The target is a DUF7848 domain-containing protein from Streptomycetaceae.

Target sequence: MGLTRRYRHMNWTATPDLEPDAPPTLHLFQCNGENEQGILCGQQSAAGEDFEAARGWSFQHLQTNPDHRSYSHVLSRPWRMLPEIEPGPEPIVPLSDTAHG

Starting nanobody, numbered sequentially along its chain: EVQLVESGGGLVQPGGSLRLSCAASGFLIFMAAMSWVRQAPGKGLEWIGVIYVLGNTNYNPSLKSLVTISRDNSKNTLYLQMNSLRAEDTATYYCARNAPGGDSGDVDGLDIWGQGTTVTVSS

The predicted pose of the binder on its target:
Amino acid sequence: MGLTRRYRHMNWTATPDLEPDAPPTLHLFQCNGENEQGILCGQQSAAGEDFEAARGWSFQHLQTNPDHRSYSHVLSRPWRMLPEIEPGPEPIVPLSDTAHG
Amino acid sequence: EVQLVESGGGLVQPGGSLRLSCAASGFLIFMAAMSWVRQAPGKGLEWIGVIYVLGNTNYNPSLKSLVTISRDNSKNTLYLQMNSLRAEDTATYYCARNAPGGDSGDVDGLDIWGQGTTVTVSS
């Protein structure tokens, strides 16, 4: 009698996408300073893989705009949802009852 | 390859409304500030407005009541809604990506342009 595992549930793991074809994590900083009329400055760094380069832009921008002290860090980080691999000679791991879409 | 492709232009009657689309590929539209620009026949470029990475917008004051910029990040697409169109709104409309550090409201601060879509407002 073979082992039968019904596919009523899938256990899912969310992880940063480390596949070779995944897009990179990108970072940018945006200035949230406003002029006297309440209009957003909105200038931003390049979107890039180097967090410190993106953050460094904020200091350069502040240097010429010393009243612009509020910034947002924006990032895009690819993630992947993986179903857990079940049967086999693996360490014992409790199965999840969680239903899934 | 970074690319912007506008669509939705055409003939519309005075007083009408039109929504233009700009499909982006090769980059994530929500990771860049994006602008719309137009050029009427025989005229220079006129900046319309910008949507910033966090979703706030600024508009050319002369057009602010007539236009709305939005985006759908799941479709990687930028939109320009135009209302109460008049013959003077006849132009080629371009979407463009703002260069890093570029000033809002300045067409010289746009580094990637689409080929444009033409809107004609005529009876």

All structures and effects of sequence changes described here come from computational predictions, not measurements.

What happens with L54W, which replaces a binder CDR2 leucine lying against the target's Q30 and V74? The variant is predicted to bind more weakly than the starting design, which remains the parent for the next swap. It cannot be placed reliably on the target, so any reason is a guess, but tryptophan may fit poorly where leucine sat.

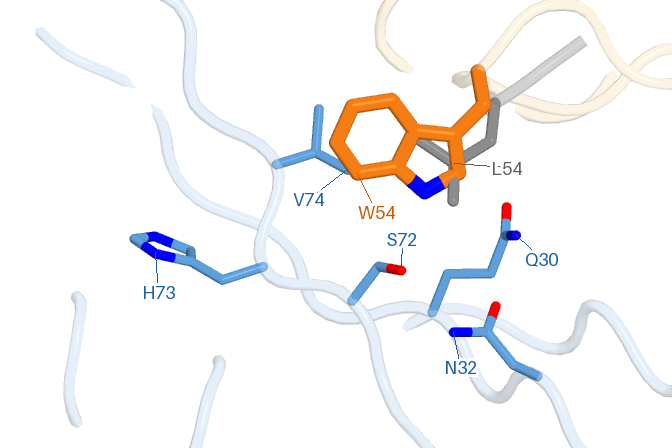
L54W near target Q30, S72 and V74, with the old side chain gray, the new one orange and target residues blue. Dashes in these pictures mark polar contacts in a single prediction; a bond that most other predictions lack is treated as absent in the text.

How about a polar L54Q, together with N58Y at a CDR2 asparagine that hydrogen-bonds to the backbone of target L40? Computed binding goes down, and the pair is dropped. The binding arrangement becomes uncertain. Losing either leucine's nonpolar contact or asparagine's hydrogen bond could be responsible.

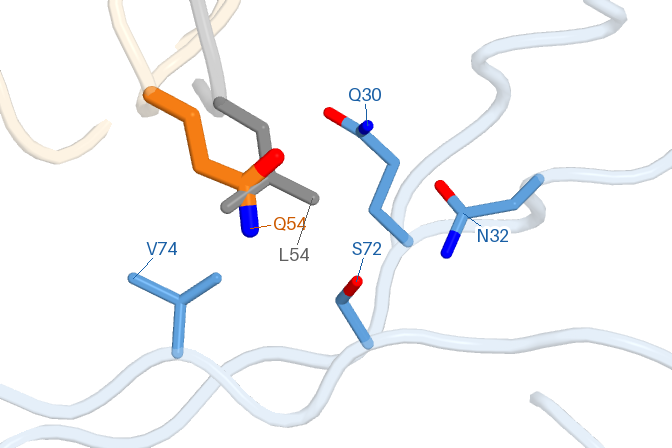
L54Q beside target Q30, S72 and V74.

Binder A32 in CDR1 only grazes target Q44, while Y52 in CDR2 rests on target L40 and G42. What do A32N and Y52F do together? They are expected to enhance affinity greatly, and this variant becomes the parent. N32 remains peripheral, F52 also reaches target C41, and binder M31 gains a backbone hydrogen bond to target Q44, though L54 leaves target Q30. Removing the hydroxyl may let the ring settle against the target loop, but neither swap can be credited alone.

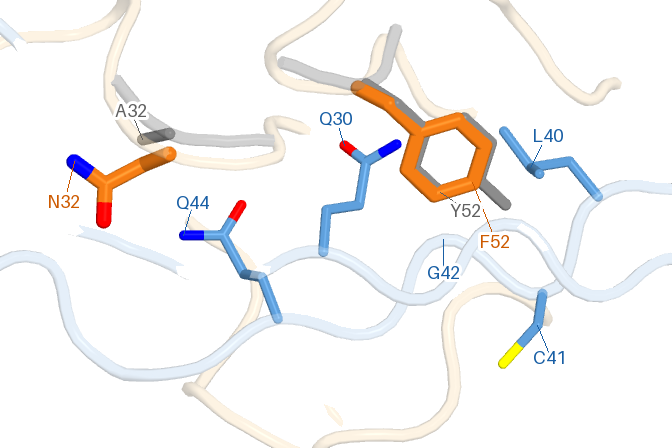
Y52F and A32N with target L40, C41, G42 and Q44.

What follows from N58L, at a residue touching target I39 and bonding to the L40 backbone, plus G102L, at a CDR3 glycine skimming target Q43? The pair is expected to hurt and is left behind. L58 still meets I39, but its hydrocarbon side chain cannot make the hydrogen bond, a plausible cause. Binder F52 also slips off target C41, and L102 adds little contact.

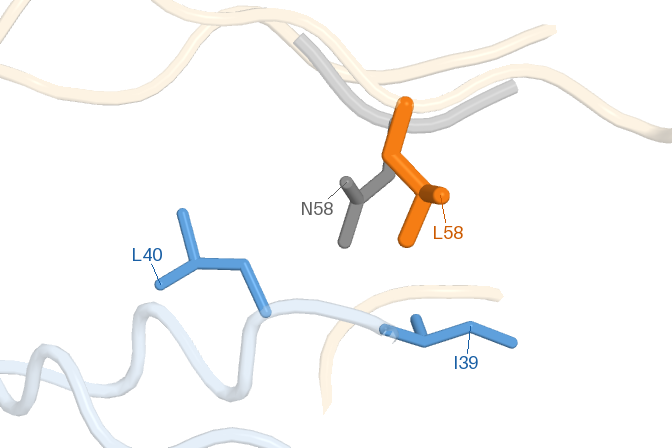
N58L next to target I39 and L40.

Binder F30 in CDR1 and D103 in CDR3 just brush target S76 and Q43, respectively. How do F30M and D103K fare? Predicted affinity is about the same, so the parent stays. Both new residues remain at the fringe, which may explain why even a charge reversal is tolerated, although binder S104 loses its hydrogen bond to target C41.

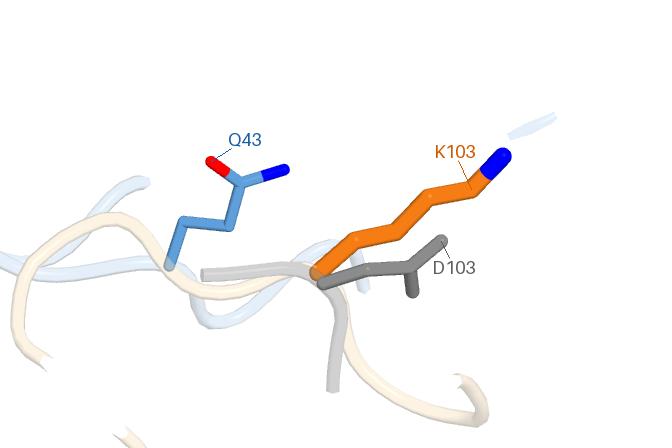
D103K near target Q43.

What does L54F do, at a binder leucine that now leans only on target V74? It is expected to reduce affinity and is not kept. The ring touches target S72 as well as V74, but binder F52 loses target C41 and binder N56 loses target L40. The larger side chain seems to gain its contact at the expense of its CDR2 neighbours.

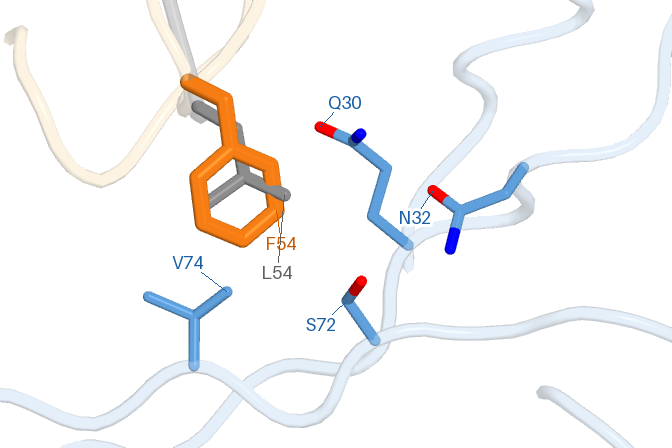
L54F with target S72 and V74.

In the binder's CDR3, G101 hydrogen-bonds backbone to backbone with target Q44, and S104 bonds to the backbone of target C41. What if they become G101L and S104R? Computed binding falls sharply, and the parent stands. No dependable complex emerges. Bulky side chains may keep this loop from approaching the target backbone, though either swap could be to blame.

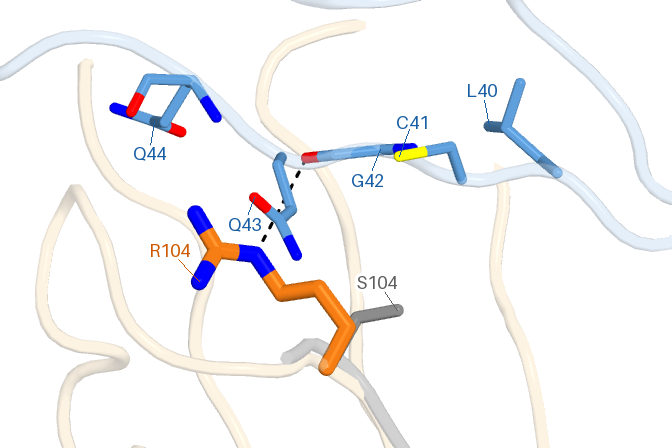
S104R beside target C41, G42 and Q43.

How does F52R affect the spot where the binder's ring covers target L40, C41 and G42? This variant is predicted to bind far more weakly and is discarded. Its placement is unresolved, but a flexible, charged arginine is probably a poor substitute for a flat ring on this largely nonpolar patch.

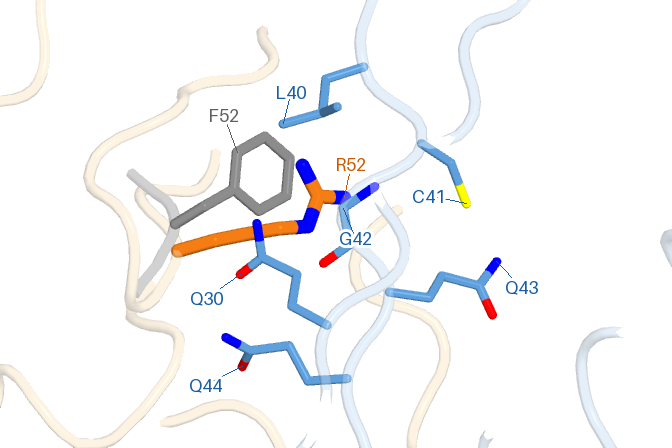
F52R near target L40, C41 and G42.

The binder's own L28, in CDR1, makes only glancing contact with target L26 and S76. What comes of L28P? Computed binding hardly moves, and the parent is retained. Proline still grazes L26, and this edge of the loop apparently accepts a more constrained backbone.

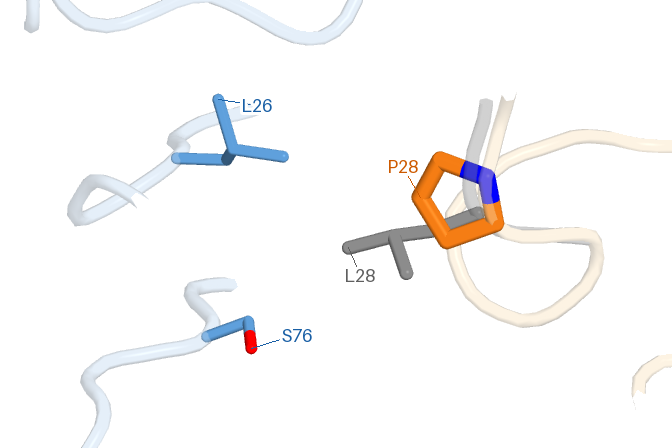
Binder L28P with target L26 and S76.

What about S104T, which adds a methyl group to the binder serine bonded to the backbone of target C41? The swap is expected to help and joins the parent. Threonine keeps the hydrogen bond and also presses against target Q43, although binder F52 loses its contact with C41. The likely benefit is extra packing without giving up the hydroxyl.

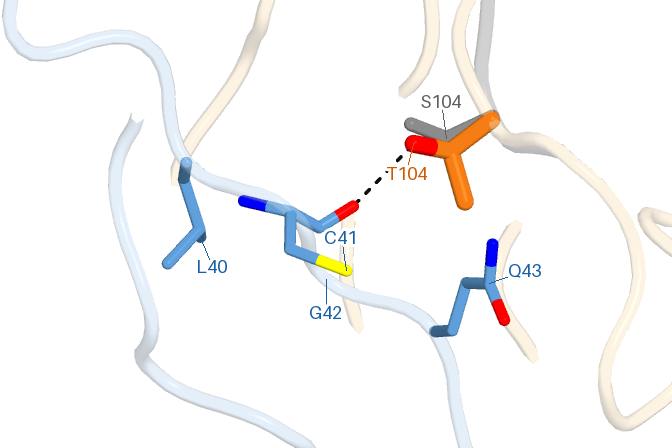
S104T alongside target C41 and Q43.

Binder M31 in CDR1 nestles among target L26, L28, A47, L75 and S76, with its backbone bonded to Q44. Binder V53 in CDR2 meets target L28 and V74. What do M31F and V53Q bring? Expected affinity drops steeply, so neither is kept. The complex cannot be modelled with confidence. A rigid ring may not fit where methionine bends, or glutamine may put a polar group against nonpolar strand residues.

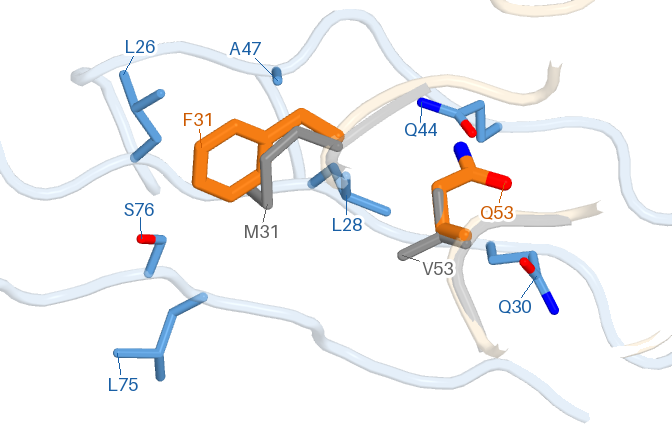
M31F and V53Q laid onto the parent's pose, among target L26, L28, A47, L75 and S76.

Suppose the binder leucine on target V74 shrinks through L54V, while the glycine bonded to target Q44 grows through G101A. What then? The variant is predicted to bind much more weakly and is set aside, with no trustworthy placement to inspect. Valine may fall short of V74, or position 101 may need glycine's small size and backbone freedom.

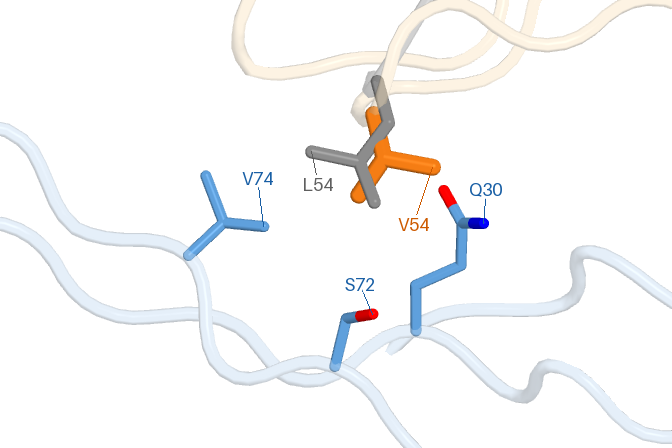
L54V near target Q30, S72 and V74.

In the current parent, binder F30 lies against target S76. What is the effect of F30R? Predicted binding is essentially level, and phenylalanine stays. Arginine hydrogen-bonds to S76, so one kind of contact appears to substitute for another.

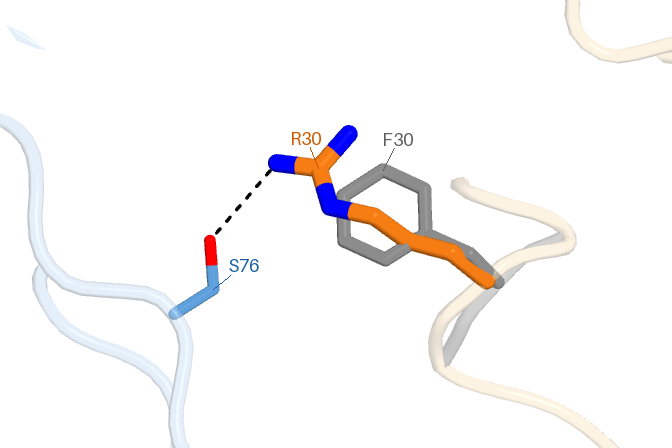
F30R next to target S76.

How does L28P behave in this parent, where the binder leucine only brushes target L26? Once again, expected affinity is about unchanged, and the swap is not adopted. Proline makes the same faint contact, suggesting that this side chain contributes little.

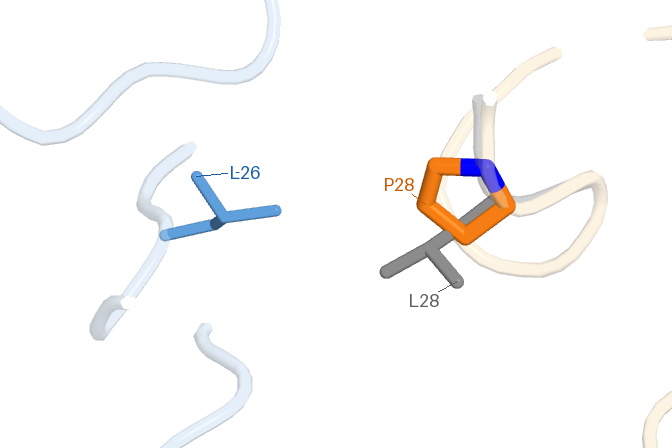
Binder L28P beside target L26.

What results from P100T, at a binder CDR3 proline seated on target S45 and A46? It is expected to hurt badly, so proline stays. Threonine touches the same residues, while binder D103 loses a hydrogen bond to target Q43. Those contacts do not readily explain so large a drop. Proline may hold the loop in shape for neighbouring G101.

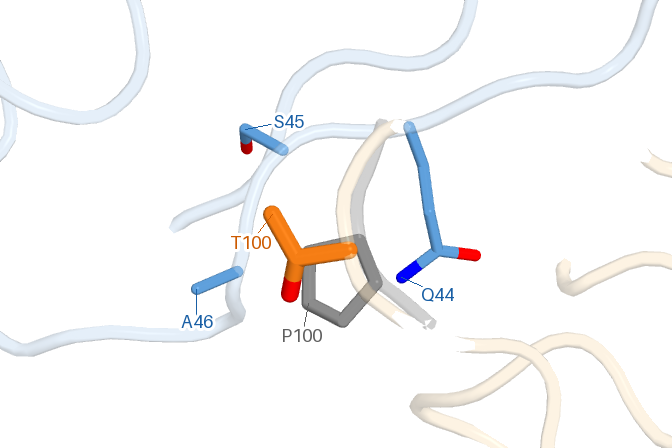
P100T with target Q44, S45 and A46.

What if F52Y restores the hydroxyl to the binder ring on target L40 and G42, and G102H replaces the glycine at the edge of target Q43? Computed binding declines, and both swaps are dropped. Their own contacts look much as before, but binder N58 loses its bond to target L40 and T104 pulls away from target Q43. This fits a preference for phenylalanine at 52, though histidine could equally be the cause.

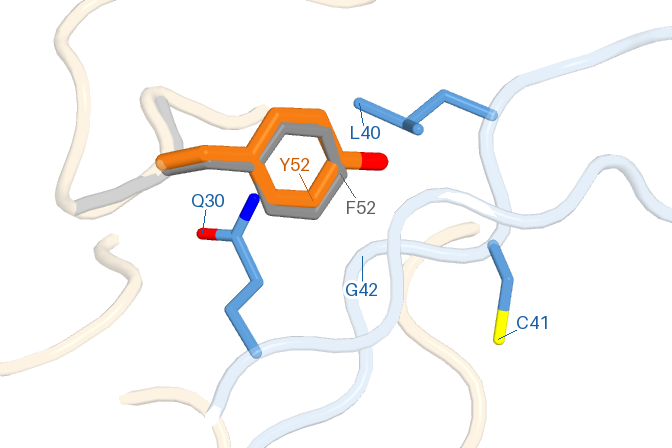
F52Y beside target L40, C41 and G42.

Binder N56 in CDR2 touches target L40, while D106 in CDR3 has no consistent partner on the target. How do N56Q and D106S turn out? The variant is predicted to bind more tightly and becomes the parent. Q56 still meets L40, S106 makes no lasting contact, and binder D103 loses its bond to target Q43, so the contacts leave the gain unexplained. A longer reach at 56 or less negative charge in CDR3 might contribute.

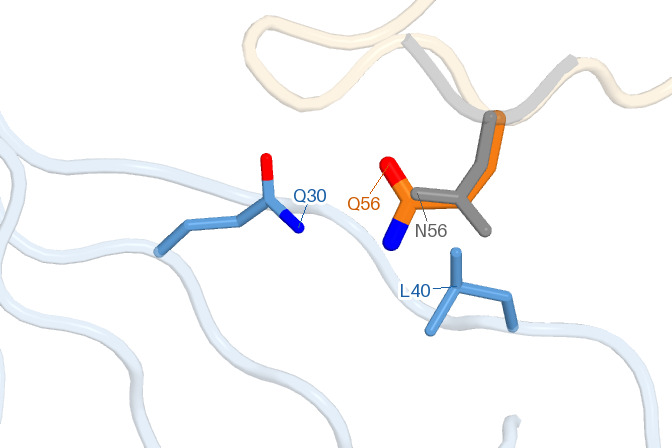
N56Q near target Q30 and L40.

That variant is the best overall, carrying A32N, Y52F, N56Q, S104T and D106S. It is predicted to bind far more tightly than the starting design, with moderate confidence in the modelled interface.

Final nanobody: EVQLVESGGGLVQPGGSLRLSCAASGFLIFMNAMSWVRQAPGKGLEWIGVIFVLGQTNYNPSLKSLVTISRDNSKNTLYLQMNSLRAEDTATYYCARNAPGGDTGSVDGLDIWGQGTTVTVSS

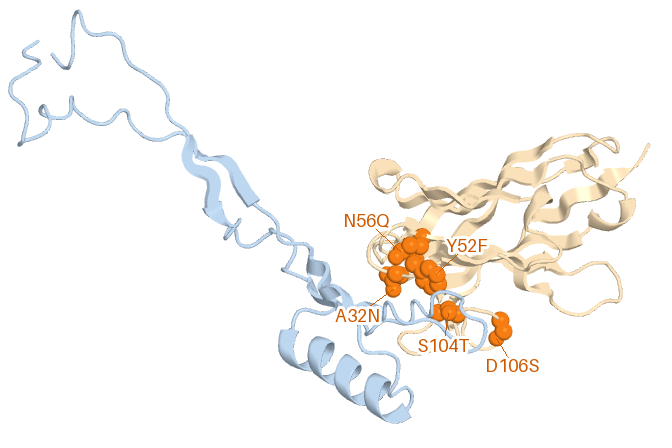
The whole final complex, with the target pale blue, the binder pale orange and side chains that differ from the start as orange spheres.

The predictions favor a binder that sets nonpolar side chains against the target's strands and combines packing with hydrogen bonds along its loop from I39 to A47. Binder M31, V53 and L54 together cover target L26, L28 and V74, with leucine preferred over larger aromatic rings at 54. Along the target loop, the favored binder residues are phenylalanine at 52, asparagine at 58 for its bond to the target backbone, and threonine at 104, which both bonds and packs. The binder's backbone at 31, 33 and 101 holds target Q44, with proline favored at 100 and glycine the safest choice at 101 and 102. Binder N32, Q56 and S106 are supported only as members of paired swaps.

Binder positions 28, 30 and 103 tolerate the swaps tried, without predicted gain. The predictions argue against arginine at 52 and threonine at 100 and, less certainly because the swaps come in pairs, against a ring at 31, a polar residue at 53, losing the hydrogen bond at 58, or adding bulk at 101 and 102.